The starting design is an antibody Fv that sits across a set of strands and an adjoining helix of its target, a DUF1795 domain-containing protein from an Anaerolineaceae bacterium.

Target sequence: MDMEYQLTTRWKIDLPDGFQHRKEGAHGVFWTSGLTMITTVFNYESDKERQVLLENLRDKALTEGYKTIEDADEDEFLQRFGYLQTDEIQLGHTRLVLHAFTLAPQSCLQTSFYADRPEDFDAGLRAWKSAAYLPVD

Starting design: VH: QVQLVQSGAEVKKPGSSVKVSCKSSGGKFKDYAFSWVRQAPGQGLDWMGGIQPKLRLSAYAQKFQGRVTISADIFSNTAYMELNSLTSEDTAVYFCARHSSGSSKEYKEVWGQGTTVTVSS VL: QSALTQPPAVSGTPGQRVTISCSGSDSNFGLLYINWYQQFPGTAPKLLIYSNNKRPSVVPDRFSGSKSGTSASLAISGLQSEDEAEYYCAATYHLPWIWVFGGGTQLTVL

Modelled complex:
Amino acid sequence: MDMEYQLTTRWKIDLPDGFQHRKEGAHGVFWTSGLTMITTVFNYESDKERQVLLENLRDKALTEGYKTIEDADEDEFLQRFGYLQTDEIQLGHTRLVLHAFTLAPQSCLQTSFYADRPEDFDAGLRAWKSAAYLPVD
Amino acid sequence: QVQLVQSGAEVKKPGSSVKVSCKSSGGKFKDYAFSWVRQAPGQGLDWMGGIQPKLRLSAYAQKFQGRVTISADIFSNTAYMELNSLTSEDTAVYFCARHSSGSSKEYKEVWGQGTTVTVSS
Amino acid sequence: QSALTQPPAVSGTPGQRVTISCSGSDSNFGLLYINWYQQFPGTAPKLLIYSNNKRPSVVPDRFSGSKSGTSASLAISGLQSEDEAEYYCAATYHLPWIWVFGGGTQLTVL
């Protein structure tokens, strides 16, 4: 049903069947009718920098007045932060936008979703929560 | 009167590394983002990566992932690009560019003068 | 390989209007912000157009940009001999410091 995509050697994510994809510079681009996911991988030197990033994302969302979604795995290996916006730029119509971050101790995956309809947005939420990081041992 | 000044030309041997600096003056360094773009002789522009110091985020084009490190020193207002494991294919002019990202109403973009890196045996 | 396709060369005569195209491969082109750059040999690129159709105040108004469907265009009206240069499109999504460049177009003024 869902297809697993290996985004990098360390990041993977599940998407529904039927997504097309390509790479574009530092971005992965994944899309189907009504939903586009743009991926970006960031690396940092330590878990301390993860907490700085998370605090900066919270501050951005607060300053801009965006609604947020935040959770973490039970062991807090992965922390998740997302903020919502309405994107009226470029296309002349309003879309649901989720800038979603999955933060591991040494790396962050940003998955930005552009959804035409609420059900497309729900698919984006499920994809975000499926993101996984393979730790180095 | 905004200016980006890059370090001088370098001649390197294969297998070594190079670190190019880009000193920014004018404005608040943390409010910008910085990109590194290279151009091999007779070739097009090739985006290598960039950094947003305020969010402590860096990203790299897939082709350079693992060989390039981009960093910023807010104390000296300087962005850096380090490229490792050089080959003759890395011979190019390396540019830094500065972006007024964020909430600015007017987008401004400044380019450094370029740094020639020659890799030869 | 660039996802942005430009013709390798175009030409025109002084006083004419020329256009340079920049094409994407799919409908996600609609999410892109397109910049245009002019580059003379031995110099850094110069920003001509940003965010598809916006022009910095220092750039003459005979340069204009547009975007429609899966394509963007740079138009140069009143062509001058000093416009002979290489022209690049570049694209960003939501992070303006993460770019992809087109392959470039050499403009020759005859």

Numbering runs sequentially along each chain, not by an antibody scheme. In CDR-H2, heavy Leu57 and Ala59 rest on target Phe42, while heavy Arg56 forms a salt bridge with target Glu49. CDR-L3 lies over the strands, with light Tyr93 against target Val29 and Ile38, and CDR-L1 reaches target Arg22 and Trp31.

Every structure and outcome here is a computed prediction, not a laboratory measurement. Each design is made from the running best, initially the starting design, and compared with it.

Once heavy L55N/A59M is introduced, the predicted interaction with the target weakens sharply. Heavy Leu55 lies against target Asn56 and heavy Ala59 against target Phe42, but the variant has no reliable pose. Methionine may be too large for the space beside the aromatic ring, or asparagine may suit the helix poorly; this pair cannot separate the two.

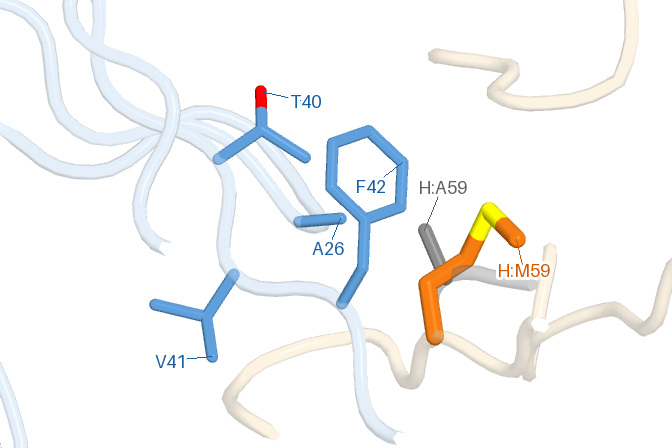
Heavy A59M near target Ala26, Thr40, Val41 and Phe42, with the old side chain gray, the new one orange and target residues blue. These views use one predicted model apiece and draw its polar contacts as dashes; the text counts only contacts that most of the models share.

In this model, light Y33M appears to leave the binder about as good at binding the target. Light Tyr33, in CDR-L1, only grazes target Gln90, and methionine makes no lasting contact. The ring seems to contribute little, and the starting design stays.

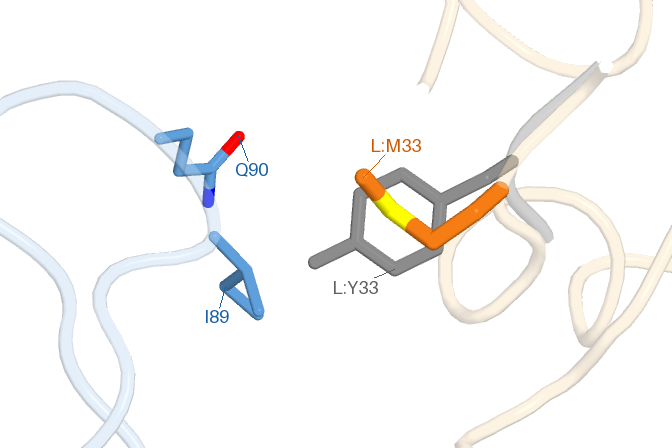
Light Y33M with target Ile89 and Gln90.

As a variant of the running best, light H94S is predicted to be a much weaker binder. Light His94, in CDR-L3, lies against target Ile38, His99 and Ser112 and hydrogen bonds to Gln110 and Ser112. Serine merely brushes target Asp87, His99 and Tyr114. Histidine offers both a flat ring and polar nitrogens, and a short hydroxyl side chain probably can neither fill this site nor reach the same partners.

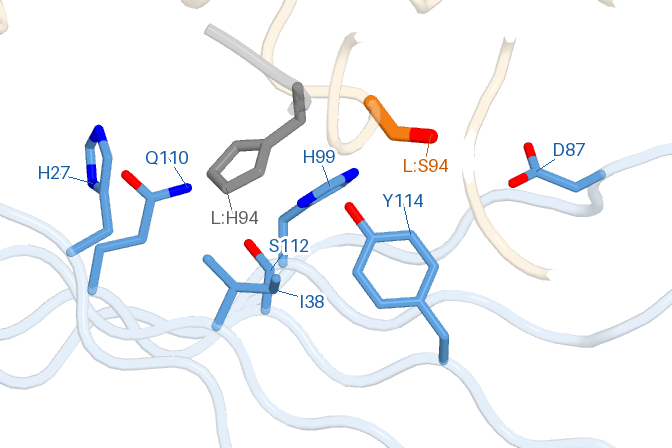
Light H94S among target Ile38, Asp87, His99, Gln110, Ser112 and Tyr114.

With heavy L57K, the modelled interaction weakens greatly. Heavy Leu57 sits between target Phe42 on a strand and Leu53 on the helix, and with lysine the model cannot place the binder confidently. A likely reason is the cost of putting a charged group in a hydrophobic patch, away from water.

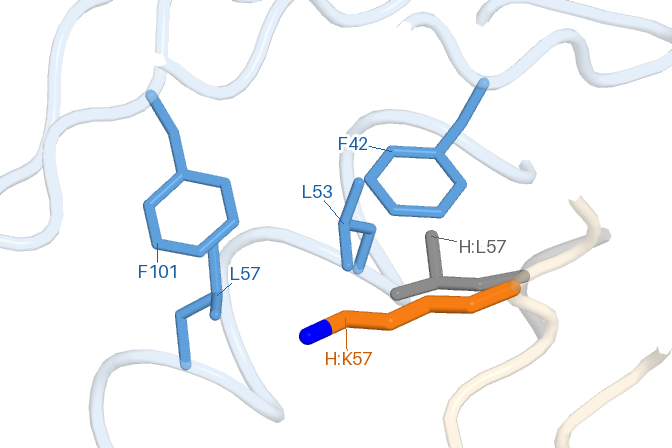
Heavy L57K, laid onto the earlier design's pose, with target Phe42, Leu53, Leu57 and Phe101.

In this model, heavy L57W appears to leave the binder far worse at binding. Leucine's fit against target Phe42 and Leu53 again gives way to an uncertain pose. Tryptophan is largely hydrophobic, so that property alone is evidently not enough. Its broad, rigid rings may not fit where a compact, branched side chain does.

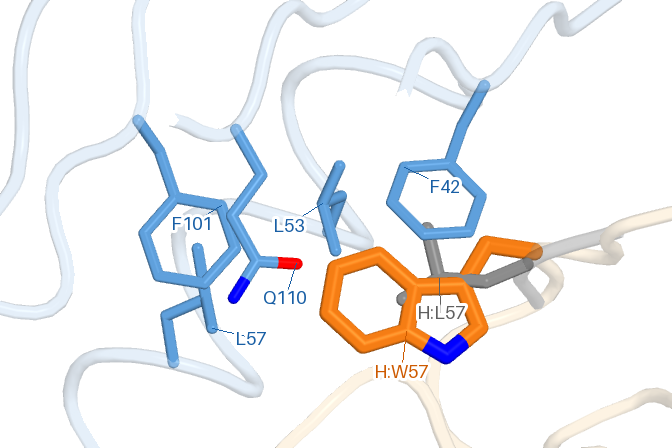
Heavy L57W with target Phe42, Leu53, Leu57, Phe101 and Gln110.

As a variant of the running best, light N28E is expected to bind much more weakly. Light Asn28, in CDR-L1, nestles against target Val29 and Trp31 and hydrogen bonds to Thr36; the glutamate variant yields no dependable pose. Glutamate is longer, charged and unable to donate a side-chain hydrogen bond, and any of these differences could matter here.

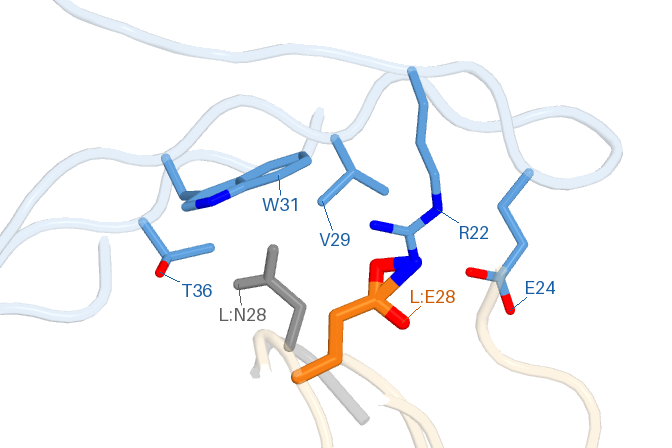
Light N28E with target Arg22, Glu24, Val29, Trp31 and Thr36.

Once light N52S is introduced, the predicted interaction persists essentially unaltered. Light Asn52, in CDR-L2, has only a glancing contact with target Gln90, which serine does not keep. Elsewhere, light Leu95 comes to rest on target Thr40 without evident benefit. The substitution is not carried forward.

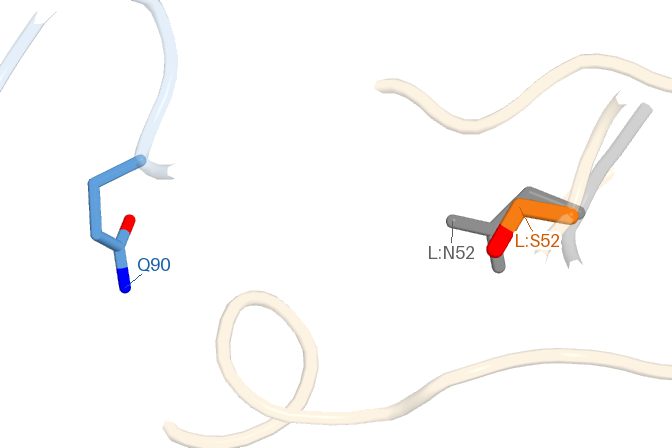
Light N52S with target Gln90.

In this model, light D26Y/N52Y appears to leave the binder worse at binding. Light Asp26, in CDR-L1, forms a salt bridge with target Arg22 and leans on Trp31. Tyrosine instead lies against Arg22 and hydrogen bonds to target Glu24, while light Tyr52 finds no steady partner. Light Asn28 gains a hydrogen bond to Arg22 but lets go of target Val29 and Thr36, and heavy Arg56 leaves target Val52. The lost charge pair and rearranged CDR-L1 contacts are plausible causes, though neither substitution is isolated.

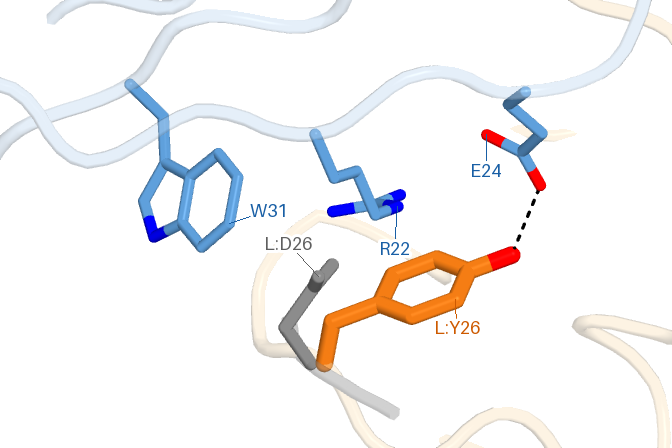
Light D26Y with target Arg22, Glu24 and Trp31.

As a variant of the running best, heavy L55T with light N52G is predicted to be about equally effective. Threonine keeps leucine's contact with target Asn56 and adds Leu53, while glycine gives up the faint touch on target Gln90. Heavy Lys54 loses its backbone hydrogen bond to Asn56, and light Leu31 leaves target Arg95, at little apparent net cost. Heavy position 55 seems not to require leucine, but the starting design remains the running best.

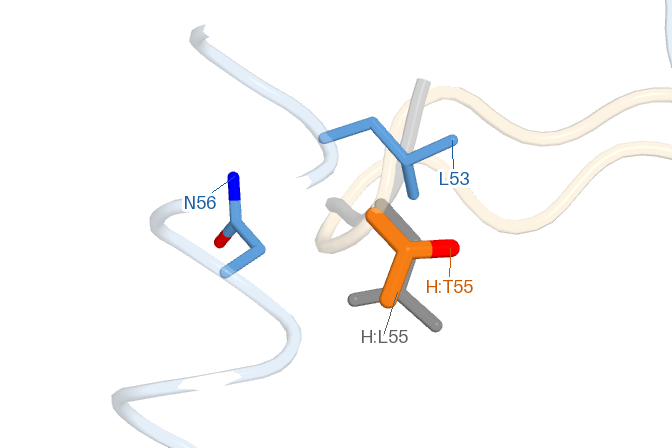
Heavy L55T with target Leu53 and Asn56.

Once light L32V/I98L is introduced, the predicted interaction strengthens. Light Val32 loses the backbone hydrogen bond that leucine makes with target Gln90. In CDR-L3, light Leu98 keeps isoleucine's contact with target His27 and also reaches Phe42, perhaps because its branch point lies farther from the backbone.

The heavy chain adjusts too. Its Ser58 and Gln62 form backbone-to-backbone hydrogen bonds with target Asn43 and Gly25, respectively, and its Leu55 replaces Arg56 against target Val52. The hydrogen bonds from heavy Lys54 to target Asn56 and from light His94 to target Ser112 disappear. Fuller coverage of Phe42 and the new backbone pairing may explain the gain, but neither substitution can be credited alone. Both are carried forward in the new running best.

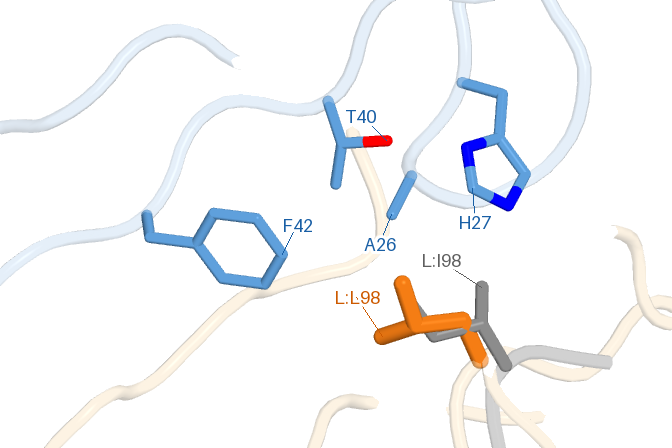
Light I98L with target Ala26, His27, Thr40 and Phe42.

In this model, heavy L57R with light D26K appears to leave the binder far worse at binding. Heavy Leu57 by now touches target Phe42, Tyr44 and Leu53, and arginine keeps only Phe42. Light Lys26 loses aspartate's contacts with target Arg22 and Trp31. The pose shifts, pulling light Asn28 off target Trp31 and Thr36 and heavy Leu55 off target Val52. Either substitution could be costly, since one brings charge to a hydrophobic patch and the other turns attraction to Arg22 into likely repulsion.

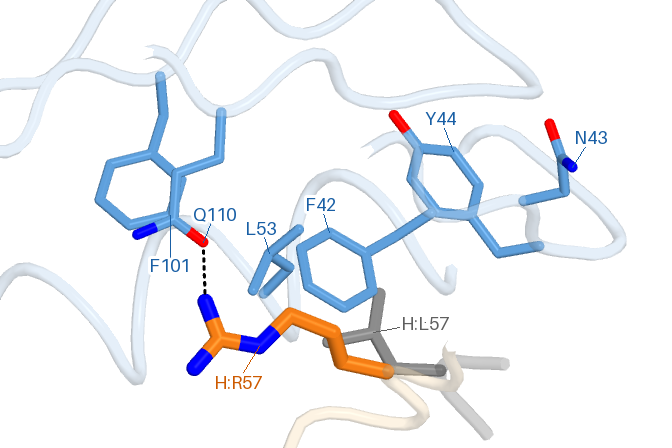
Heavy L57R with target Phe42, Asn43, Tyr44, Leu53, Phe101 and Gln110.

As a variant of the running best, light L31P is a weaker binder in the prediction. Proline touches target Thr36 and Tyr114 just as leucine does, so the local contacts do not explain the result. Light Asn28 does lose target Val29, and light His94 loses its contact with target His99 while gaining a hydrogen bond to Thr40. Proline's constrained backbone may bend CDR-L1 and disturb its neighbours.

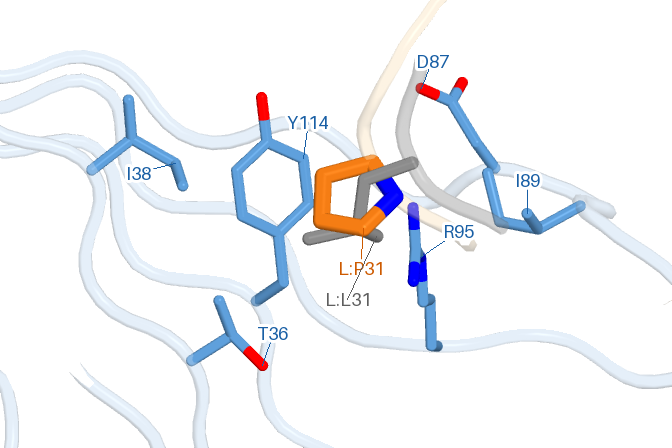
Light L31P with target Thr36, Ile38, Asp87, Ile89, Arg95 and Tyr114.

With heavy K54P, the modelled interaction stays about the same. Heavy Lys54 now only skims target Asn56, and proline has no persistent contact. Heavy Arg56 stops packing against target Glu49, with little apparent effect. This peripheral CDR-H2 position seems to tolerate proline, but the substitution is not kept.

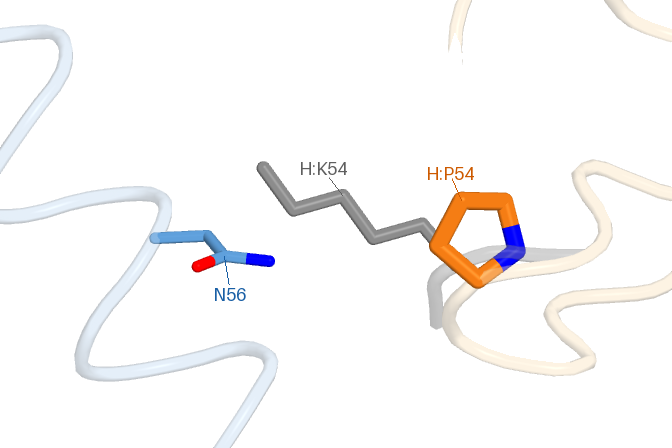
Heavy K54P with target Asn56.

In this model, light D26N/V100A appears to leave the binder worse at binding. Light Asn26 still touches target Trp31, but a neutral hydrogen bond replaces the salt bridge to Arg22. Light Ala100, in CDR-L3, meets target Glu24 as valine does, with a smaller side chain. Heavy Leu55 also loses target Val52 and Leu53, and light His94 loses target His99. Since asparagine closely matches aspartate in shape, the charge may be what matters, although V100A could contribute.

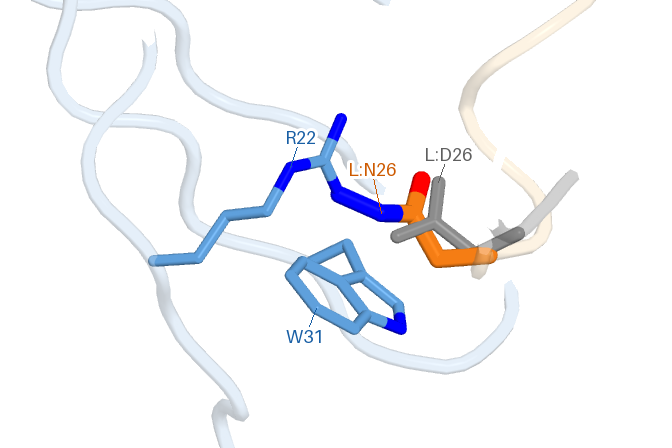
Light D26N with target Arg22 and Trp31.

As a variant of the running best, light L95N is predicted to be a stronger binder. Light Leu95, in CDR-L3, rests on target Phe42, whereas asparagine hydrogen bonds to target Gln110. Light Leu98 gains target Thr40, while heavy Leu55 loses target Val52 and Leu53. With other side chains already covering Phe42, an amide partner for Gln110 may be worth more than another hydrophobic contact. This design becomes the running best.

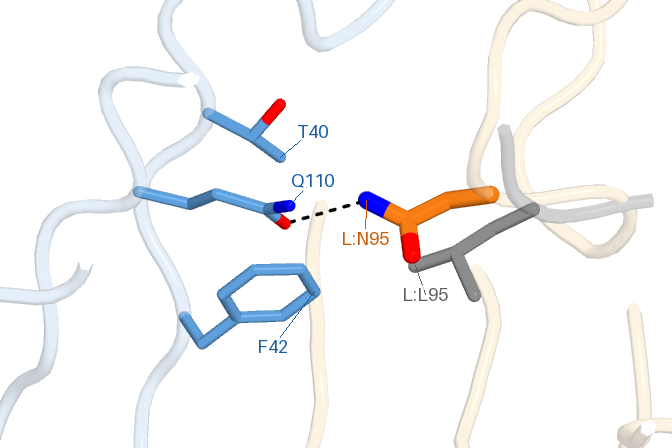
Light L95N with target Thr40, Phe42 and Gln110.

Once heavy S58I with light N28M is introduced, the predicted interaction weakens. Heavy Ile58 keeps serine's backbone pairing with target Asn43. Light Met28 retains target Val29 but trades Trp31 and the Thr36 hydrogen bond for His27 and Ile38. Light Asp26 loses target Trp31, light Leu31 loses Thr36, and heavy Ala61 loses target Gly25. New hydrogen bonds from light Tyr93 to target Tyr114 and light His94 to target His99 do not compensate. Together with N28E, this suggests that light position 28 suits a short, neutral amide, though S58I may share the cost.

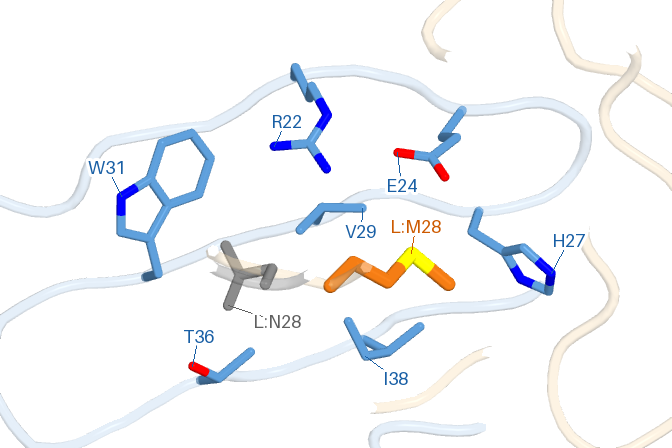
Light N28M with target Arg22, Glu24, His27, Val29, Trp31, Thr36 and Ile38.

The best design overall carries light L32V/L95N/I98L and an unchanged heavy chain. Its interface is modelled confidently, and it is predicted to bind far better than the starting design.

Final design: VH: QVQLVQSGAEVKKPGSSVKVSCKSSGGKFKDYAFSWVRQAPGQGLDWMGGIQPKLRLSAYAQKFQGRVTISADIFSNTAYMELNSLTSEDTAVYFCARHSSGSSKEYKEVWGQGTTVTVSS VL: QSALTQPPAVSGTPGQRVTISCSGSDSNFGLVYINWYQQFPGTAPKLLIYSNNKRPSVVPDRFSGSKSGTSASLAISGLQSEDEAEYYCAATYHNPWLWVFGGGTQLTVL

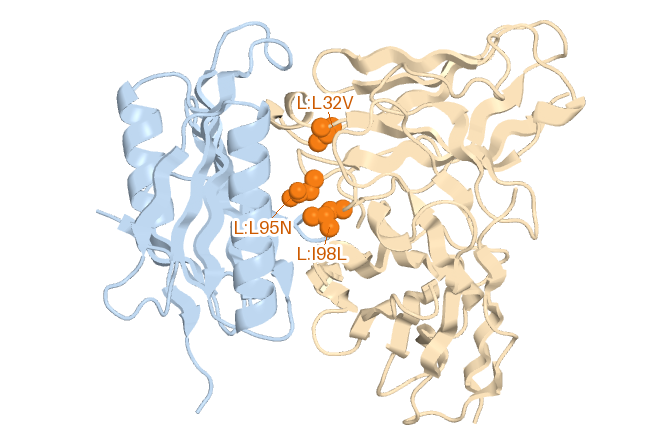
The final complex, with the target pale blue, the binder pale orange and the side chains that differ from the start as orange spheres.

Against this target, the predictions favor a well-fitted hydrophobic cover for Phe42, with polar partners nearby. Heavy position 57 prefers leucine, facing target Phe42, Tyr44 and Leu53. Heavy Ala59 and light Trp97 and Leu98 complete that cover, although their individual contributions are not isolated. Near target Gln110, the favored side chains are histidine at light 94, which both packs and hydrogen bonds, and asparagine at light 95. In CDR-L1, the predictions favor asparagine at light 28 for target Val29, Trp31 and Thr36, leucine over proline at light 31, and probably a negative charge at light 26 for target Arg22. Light Tyr93, heavy Arg56 and heavy Gln62 also make interface contacts but are never varied.

The predictions argue against positive charge or a bulky ring at heavy 57, shrinking light 94 to serine, long side chains at light 28, proline at light 31 and, more tentatively, removing the charge at light 26. Light 33 and 52 and heavy 54 accept the substitutions tried, as heavy 55 accepts threonine, but show no predicted gain from them.